The target is an HTH LysR-type domain-containing protein: MELRQIQYFVAVAEELHFGRAAERLHIGQPAVSQQVRRLERELHTQLFDRSSRTVTLTPVGRALLPEGRELLKALDVFAAKARRLATQSEATFRIGISSALGGRLDDFLDALPGRGAGTRFEFQTLDARTRLEEVRAGRLDAAFIRGIDSAPGLQLLTLWYDPLVVALPASHPLARRDVLDLADLAGLPLRMASRTDNPVLFDTVLSACRKAGFEPPLGPSSTGLQDTLAEIGAGAPAWTLMYPTVAHTVSSRRVALLPLEGEPITIRMFLAVRETADPERLEVLAATSAQVRRKVAGELRQSRRPQ

The starting design is a 74-residue minibinder: MRRRIRFDVRIDVVRRDDPSDRQTYPISNDNGLPSPVVLSRGLRLFEELIRRYLPDDDDDPPYNIRLIITATDA

This is the structural model for those sequences.
């Protein structure tokens, strides 16, 4: 299997036309067709359906198109890295993030060691799966990630522990407290993402409820945090959990936000880095992670309110 | 330590399926702002743009938002 066969497959899949793909690739159509047929023989399956005048993808071709695109991106990253190493253009850190870090991104930037001059930081919002894939491919140096306990090919550097904040109706008698005992929520349905969507969060919360002596009734599947908060604000007898940085953005007077008494339910935030990362970059990122962890731990000792 | 560093901050909001659909928000010391203010305004705007363009429950977000920070000697 050769990289040009993947290039030709992707080009034909995007054009749905062998002639246009050949023009895009600056080669003859017979060469494109031949290499695609060789790829299909090697895979023992067809990637294109040629039974009609129009070219379409088979189910296998449709499933493999994203994979082919990732291989070509990885090739581009390899070439870019080789060029960067040859020109000593090593001062850019590329980092994937989630949408809800609050002031923690500022803490991370303050902790980055070094010389300011010639340093460039690029932060990009990406979904969780894509962030990890981009780090594995070397297109990102690191990613912020929660809600996992392992990631193949990556090492996870602890940044902080997020103590989850309870949201419930402001009209509920429990909302008058300064802190909640988790066991007091035993009679209220819990609204959260399904286990399929977030197994670590789900299992962590349910384990904490069991340690407190109850199984929470599960409400209808959550369609999103905003919808859940709207239902709670309307007085629905339910509760949910959220990260402190998200809780800080909630402005509804109809939703009470309260910390848990005693041992909090926590989810770890990590910085994910390739196991094979450049040692100098890893040293920088590890030192940054340790400094952030110390700063955040100090803030939690001072206060236990959502921020 | 701090703070002989100048910051240039740029935020790009790019449509995932149309990279030519791009909006750019620059913030720099050239506007007379101190470096800590440049950075804090940049981060605040980044959070605001995330709320505007990225739905809370997105499995397939329609936009890519990039925050680019360049640090140089003052």
């Amino acid at each position: 299997m050769e990289l040009r066969q993947i290039q030709y497959f992707v080009a034909v899949a995007e054009e749905l036309h062998f002639g246009r793909a050949a023009e895009r690739l600056h080669i003859g159509q017979p060469a494109v067709s031949q290499q695609v047929r060789r790829l299909e023989r090697e895979l023992h399956t067809q990637l294109f359906d040629r039974s009609s005048r129009t070219v379409t993808l088979t189910p296998v071709g449709r499933a493999l198109l994203p994979e082919g695109r990732e291989l070509l991106k990885a090739l581009d990253v390899f070439a870019a890295k080789a060029r960067r190493l040859a020109t000593q253009s090593e001062a850019t850190f590329r980092i994937g993030i989630s949408s809800a870090l609050g002031g923690r991104l500022d803490d991370f930037l303050d902790a980055l060691p070094g010389r300011g001059a010639g340093t460039r930081f690029e932060f990009q919002t990406l979904d969780a799966r894509t962030r990890l894939e981009e780090v594995r491919a070397g297109r990102l140096d690191a990613a912020f990630i929660r809600g996992i306990d392992s990631a193949p090919g990556l090492q996870l550097l602890t940044l902080w522990y997020d103590p989850l904040v309870v949201a419930l109706p402001a009209s509920h008698p429990l909302a008058r407290r300064d802190v909640l005992d988790l066991a007091d929520l035993a009679g209220l349905p819990l609204r959260m993402a399904s286990r399929t969507d977030n197994p670590v969060l789900f299992d962590t919360v349910l384990s904490a409820c069991r340690k407190a002596g109850f199984e929470p009734p599960l409400g209808p599947s959550s369609t999103g945090l905003q919808d859940t908060l709207a239902e709670i604000g309307a007085g629905a007898p339910a509760w949910t959990l959220m990260y402190p940085t998200v809780a800080h953005t909630v402005s509804s007077r109809r939703v009470a936000l309260l910390p848990l008494e005693g041992e909090p339910i926590t989810i770890r935030m990590f910085l994910a880095v390739r196991e094979t990362a450049d040692p100098e970059r890893l040293e920088v990122l590890a030192a940054t992670s340790a400094q952030v962890r110390r700063k955040v731990a100090g803030e939690l000792r001072q206060s236990r309110r959502p921020q | 330590m701090r703070r002989r560093i100048r910051f240039d901050v740029r935020i790009d909001v790019v449509r995932r399926d149309d990279p030519s659909d791009r909006q750019t928000y620059p913030i720099s010391n050239d506007n007379g702002l101190p470096s800590p203010v440049v950075l804090s305004r940049g981060l605040r705007l980044f959070e605001e743009l995330i709320r505007r363009y990225l739905p809370d429950d997105d499995d397939d977000p329609p936009y890519n938002i990039r925050l680019i920070i360049t640090a140089t000697d003052a």

The site combines an exposed strand, around Phe121 to Thr125, with a helix bearing Leu105, Asp106 and Leu109. The binder's third strand, which includes residues 64 to 73, pairs with the target strand through backbone hydrogen bonds. Its helix, which includes residues 39 to 50, lies against the target helix and nearby loop. Below, residues numbered up to 74 are the binder's, and higher numbers are the target's. All structures and binding outcomes are computed, not measured.

Round 1 puts lysine in place of Arg3, a loop residue away from the target, phenylalanine in place of Ile5, which meets Gly116 from the first strand, and tyrosine in place of Phe46, which rests on Ile97 and Leu105. The model says these mutations weaken the interface. The binder sits differently, with Phe5 against Leu112 and Phe121, and Tyr46 against Ser99. The added hydroxyl may suit the hydrophobic patch poorly.

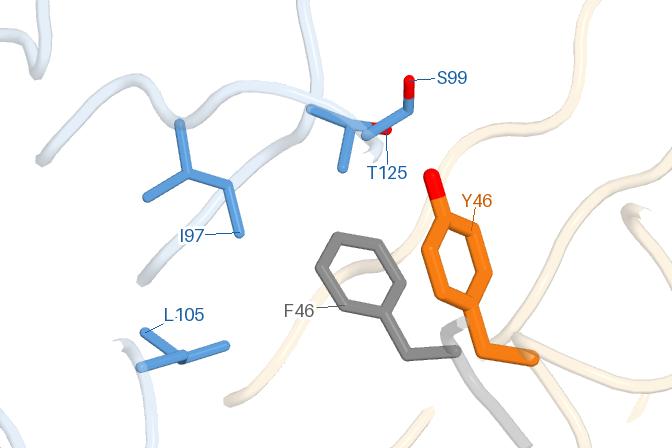
Tyrosine in place of Phe46 near Ile97, Ser99, Leu105 and Thr125, with the old side chain gray, the new one orange and target residues blue. In every panel, a dashed line is a polar contact in that particular model; the text goes by what most predictions agree on, which may be fewer bonds.

Round 2 puts arginine in place of Glu47, which hydrogen-bonds to the Gly102 backbone, methionine in place of Ile69, which contacts Leu109 and Phe121, and asparagine in place of Asp73, beside Ala117. The mutant should bind less avidly than the running best. Arg47 gains a salt bridge to Asp106 and Met69 reaches Phe123, but the Gly102 bond goes and Leu43 leaves Leu105. Those losses may outweigh the gains.

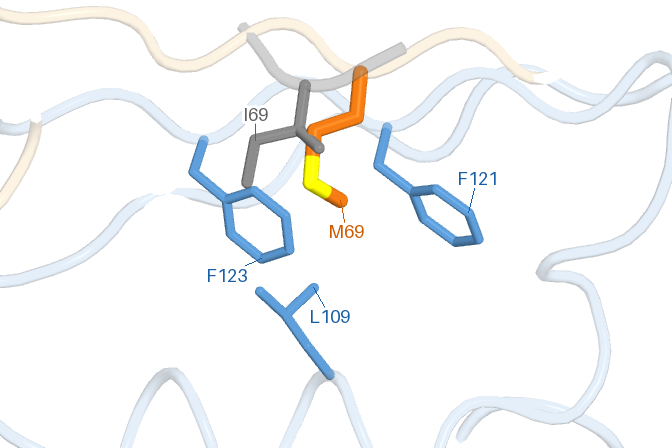
Methionine in place of Ile69, with Leu109, Phe121 and Phe123.

Round 3 places tyrosine at Arg66, which hydrogen-bonds to Gln124, phenylalanine at Ala71, whose backbone pairs with Gly118 and Thr119, and glutamine at Asp73, next to Ala117. The predicted interaction is weaker than that of the running best. Tyr66 and Gln73 keep their partners. Phe71 reaches Phe121, but Ile69 loses it and Ile65 drops a bond to Thr125, so the ring may displace existing packing.

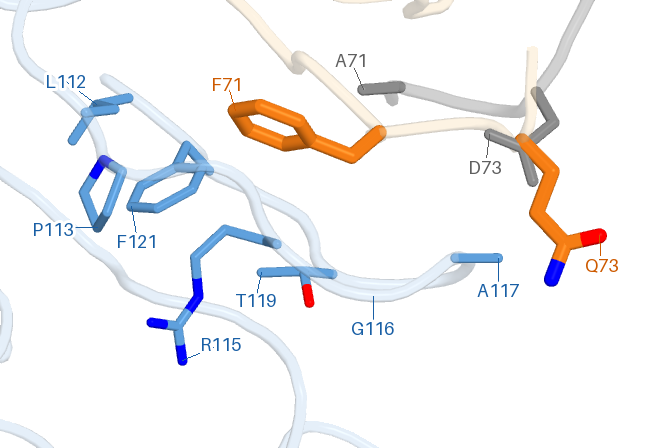
Phenylalanine in place of Ala71 and glutamine in place of Asp73, near Arg115, Ala117, Thr119 and Phe121.

Round 4 puts phenylalanine in place of Pro61, a loop residue grazing Asp127, glutamate in place of Asn64, which lies on Gln124, and lysine in place of Leu67, which pairs with and leans on Phe123. The model says the interface is greatly weakened, and finds no reliable placement for the binder. Burying lysine's charge among hydrophobic side chains is a plausible cause.

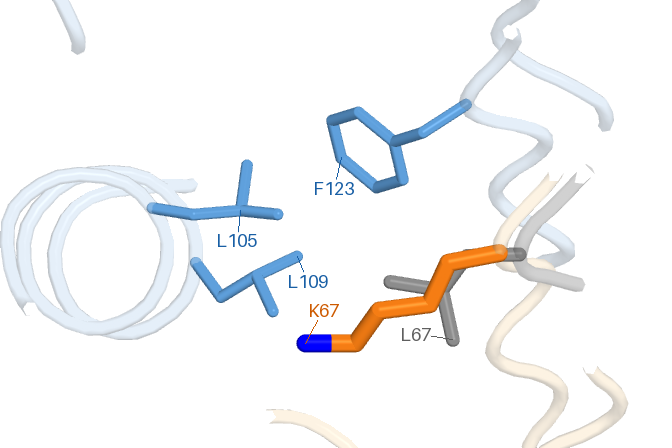
Lysine in place of Leu67, laid onto the earlier design's pose, with Leu105, Leu109 and Phe123.

Round 5 places proline at Ile5, beside Gly116, phenylalanine at Leu43, which covers Leu105, Asp106 and Leu109, and leucine at Asn64, against Gln124. This mutant should bind less avidly than the running best. Phe43 keeps the same partners, but Pro5 loses the target and Leu64 only skims it. Proline also lacks the amide hydrogen that strands use for pairing.

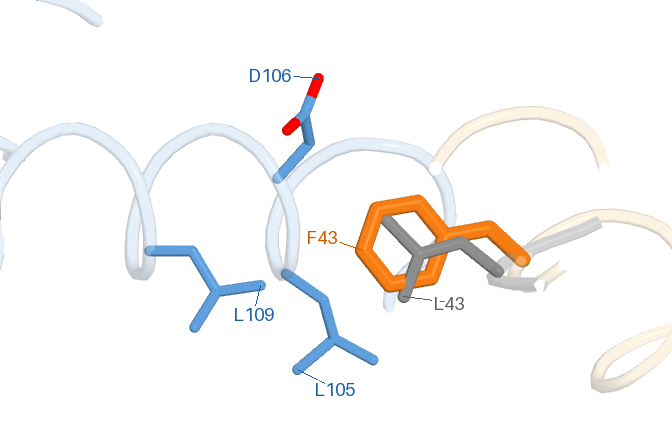
Phenylalanine in place of Leu43, with Leu105, Asp106 and Leu109.

Round 6 puts methionine in place of Ile50, which touches Ser99 and Thr125, tyrosine in place of Leu67, against Phe123, and asparagine in place of Asp73, against Ala117. The computed interaction is far weaker than that of the running best, with no dependable binding geometry. A rigid, polar-tipped ring may not fit at position 67.

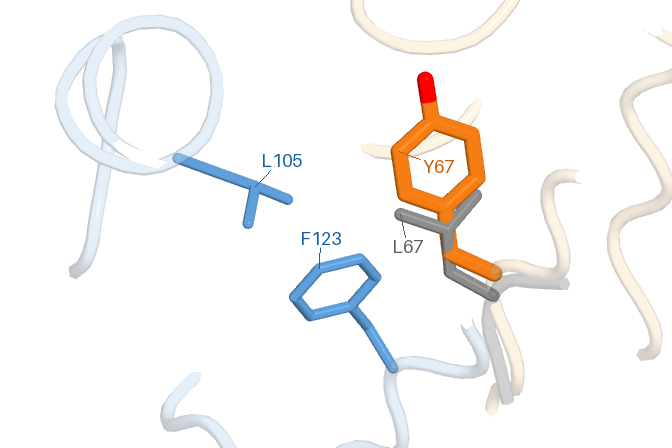
Tyrosine in place of Leu67, with Leu105 and Phe123.

Round 7 again places tyrosine at Leu67, now with valine at Ile50 and isoleucine at the loop residue Leu54, two positions that contact Thr125. The model says the interface is much weaker, and again cannot settle the complex. Tyr67 is the shared suspect, although both rounds also alter Ile50.

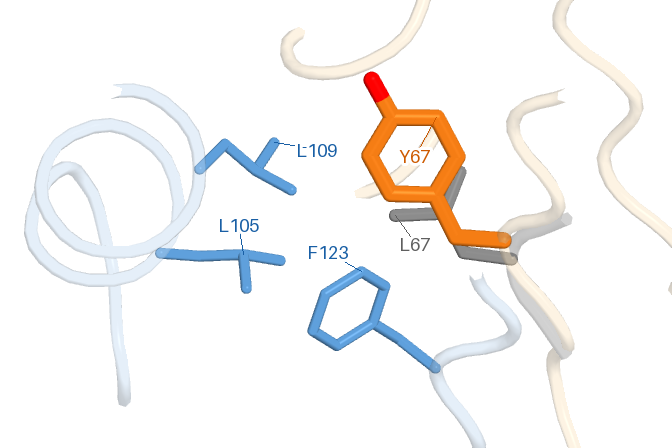
Tyrosine in place of Leu67, with Leu105, Leu109 and Phe123.

Round 8 puts isoleucine in place of Leu43 and valine in place of Phe46, both of which rest on Leu105, and valine in place of Ile65, which pairs with Thr125. The mutant should bind far less avidly than the running best, and its position is uncertain. Beta-branched residues favor helices less, and the valines remove bulk, probably leaving the hydrophobic patch underfilled.

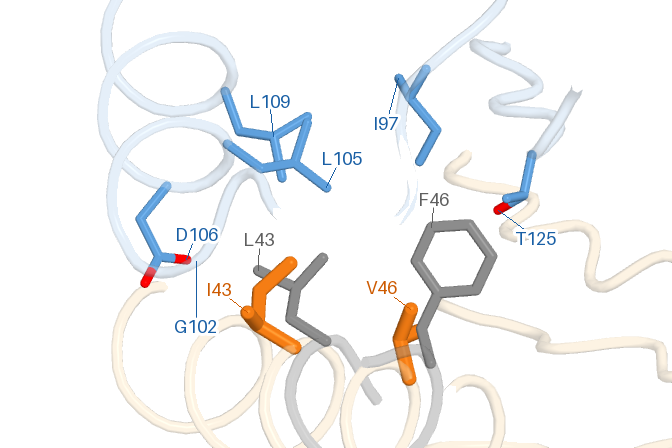
Isoleucine in place of Leu43 and valine in place of Phe46, near Ile97, Leu105, Asp106 and Leu109.

Round 9 places leucine at Ile5, beside Gly116, serine at Thr72, which brushes Ala117 and Gly118, and arginine at Asp73, against Ala117. The predicted interaction about matches that of the running best, which stays unchanged. Leu5 adds Ala117, and the others keep their contacts. This edge seems tolerant, even of a charge reversal.

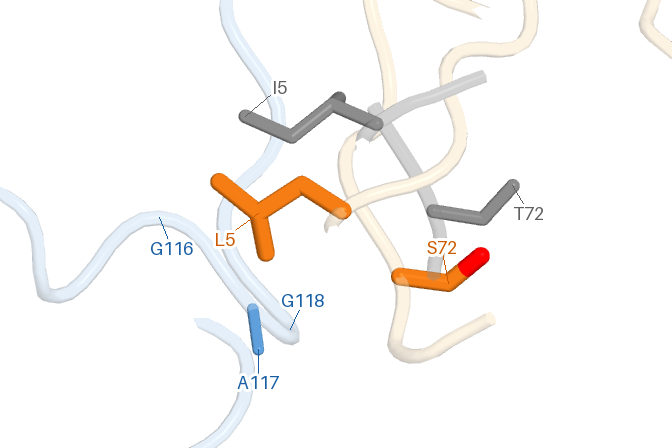
Leucine in place of Ile5 and serine in place of Thr72, with Gly116, Ala117 and Gly118.

Round 10 puts proline in place of Ile5, next to Gly116, glutamate in place of Arg10, a first-strand residue near the like-charged Arg120, and aspartate in place of Ser20, in a loop clear of the target. The model says this weakens the interface. None of the new residues holds a steady contact, and Ile65 loses a bond to Thr125. Proline may disturb the binder's sheet, as it may have in round 5.

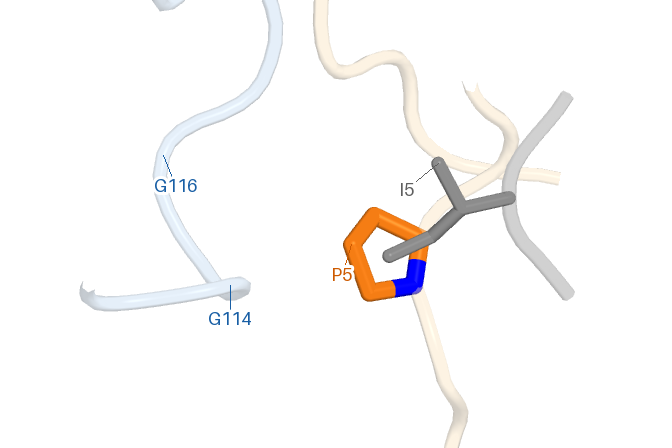
Proline in place of Ile5, with Gly114 and Gly116.

Round 11 places valine at Arg10, near Arg120, tryptophan at Phe46, on Ile97 and Leu105, and methionine at Ile65, paired with Thr125. The mutant should bind about as the running best does, and is not kept. Val10 makes no contact, Met65 preserves the pairing, and Trp46 trades Leu105 for Thr125. Ile50 leaves Thr125 and Ile69 leaves Phe121, so gains and losses may cancel.

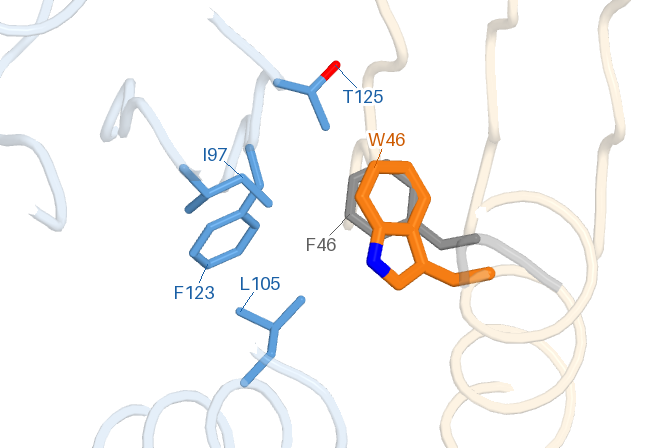
Tryptophan in place of Phe46, with Ile97, Leu105, Phe123 and Thr125.

Round 12 puts tyrosine in place of Ile65, paired with Thr125, glutamine in place of Thr70, which grazes Thr119 and Arg120, and phenylalanine in place of Ala71, paired with Gly118 and Thr119. The modelled interaction is weaker than that of the running best. Gln70 bonds to the Thr119 backbone, Tyr65 lies on Thr125, and Phe71 reaches Arg115 and Phe121. Yet Leu54 loses Thr125 and Ile69 again loses Phe121, suggesting that the rings crowd their neighbors.

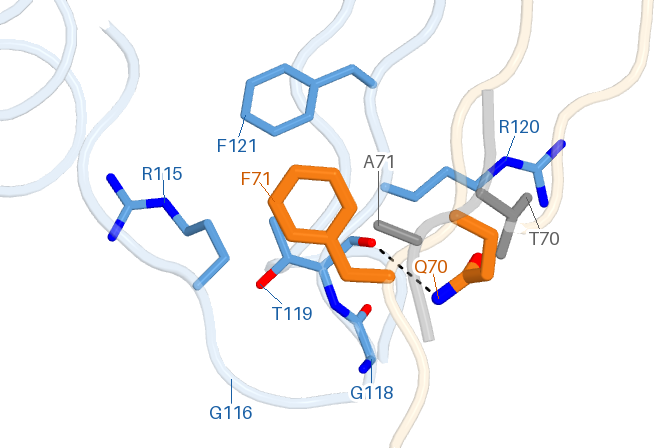
Phenylalanine in place of Ala71 and glutamine in place of Thr70, near Arg115, Thr119, Arg120 and Phe121.

Round 13 places serine at Asp57, a loop residue skimming Gly224, at Ile65, paired with Thr125, and at Ile68, which lies across Arg120 and Glu122. The model says the interface is greatly weakened. Ser65 still bonds to Thr125, but Ser68 hardly reaches the target, and Ile50 and Leu54 leave Thr125 as the loop finds new contacts. Backbone pairing apparently needs larger side chains around it.

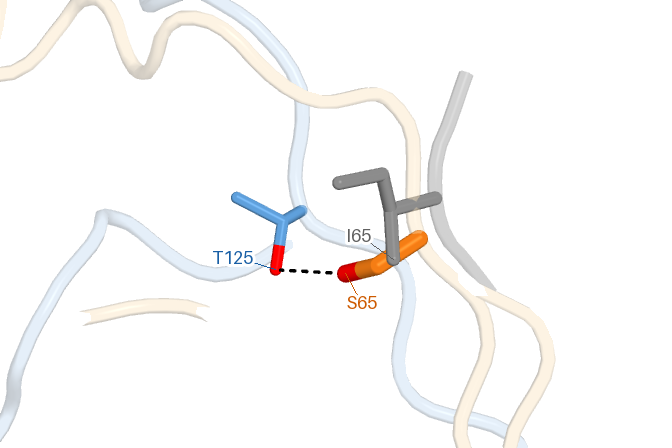
Serine in place of Ile65, with Thr125.

Round 14 puts histidine in place of Leu39, which has no steady target contact, proline in place of Glu47, bonded to Gly102, and leucine in place of Ile69, on Leu109 and Phe121. The mutant should bind far less avidly than the running best, and no trustworthy arrangement emerges. Proline within the binder's helix is the likeliest disruption.

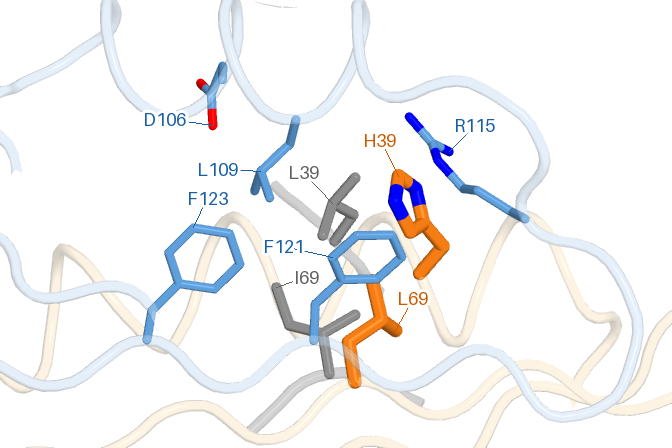
Leucine in place of Ile69 and histidine in place of Leu39, near Asp106, Leu109, Arg115, Phe121 and Phe123.

Round 15 places aspartate at Glu47, bonded to Gly102, methionine at Leu67, against Phe123, and glutamate at Ala71, paired with Gly118 and Thr119. The predicted interaction is stronger than that of the running best, and all three mutations are carried forward. Asp47 and Met67 keep the old contacts, while Glu71 adds packing against Thr119 and Phe121, though Arg66 no longer lies against Gln124. Flexible side chains may fit where rings did not, and the nearby Arg115 should welcome an acid, but no mutation can be credited alone.

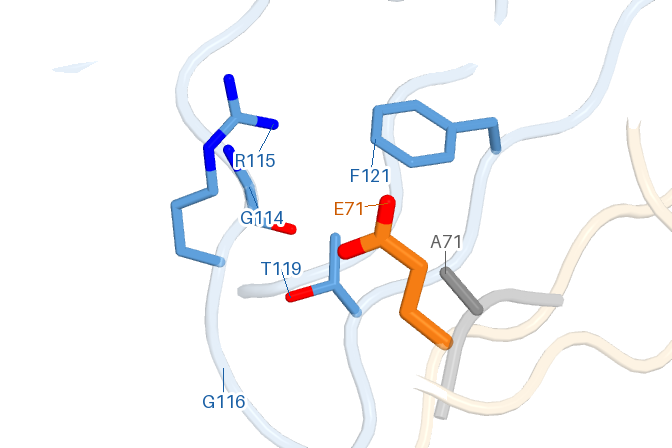
Glutamate in place of Ala71, near Arg115, Thr119 and Phe121.

Round 16 puts tyrosine in place of Phe7, a first-strand residue with no steady target contact, leucine in place of Pro61, which now rests on Asp127, and serine in place of Thr72, brushing Ala117 and Gly118. The model says these mutations strengthen the interface, and they are kept. Tyr7 hydrogen-bonds to Arg115, and Leu61 spreads across Ser98, Thr125, Leu126 and Asp127. Arg16 and Asp58 gain bonds to the Thr125 and Ala128 backbones, respectively, while Asp57 loses a salt bridge to Arg146. Ser72 changes no contacts, so the gain probably comes from the new hydroxyl, the resettled loop, or both.

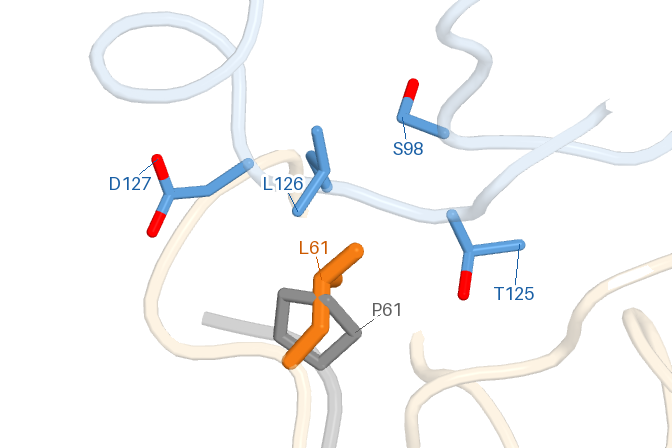
Leucine in place of Pro61, with Ser98, Thr125, Leu126 and Asp127.

This design is the best overall, with a confidently modelled interface and far better predicted binding than the start: MRRRIRYDVRIDVVRRDDPSDRQTYPISNDNGLPSPVVLSRGLRLFDELIRRYLPDDDDDLPYNIRMIITESDA

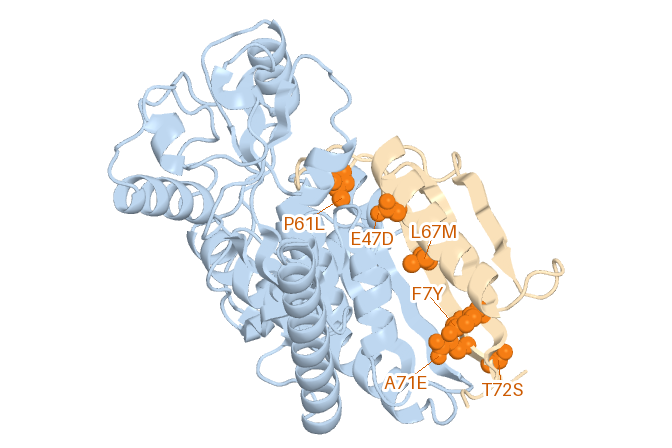
The whole final complex, with the target pale blue, the binder pale orange and side chains that differ from the start as orange spheres.

The predictions favor a binder that pairs its backbone with the target from Gly118 to Thr125, through positions 65, 67, 69 and 71, and surrounds that pairing with hydrophobic side chains. They favor isoleucine or methionine at 65, methionine or leucine at 67, and isoleucine at 68 and 69. On the helix, Leu43, Phe46 and Ile50 cover the surface from Ile97 to Leu109, while an acid at 47 accepts backbone hydrogen bonds around Gly102. At one end of the site, Tyr7 and Glu71 engage Arg115 by a hydrogen bond and a salt bridge. At the other, Leu61 supplies packing and Asp58 pairs with Arg131.

Because every round combines mutations, the cautions are inferences. The predictions disfavor lysine or tyrosine at 67, phenylalanine at 71, proline at 5 or 47, and small side chains at 46, 65 and 68.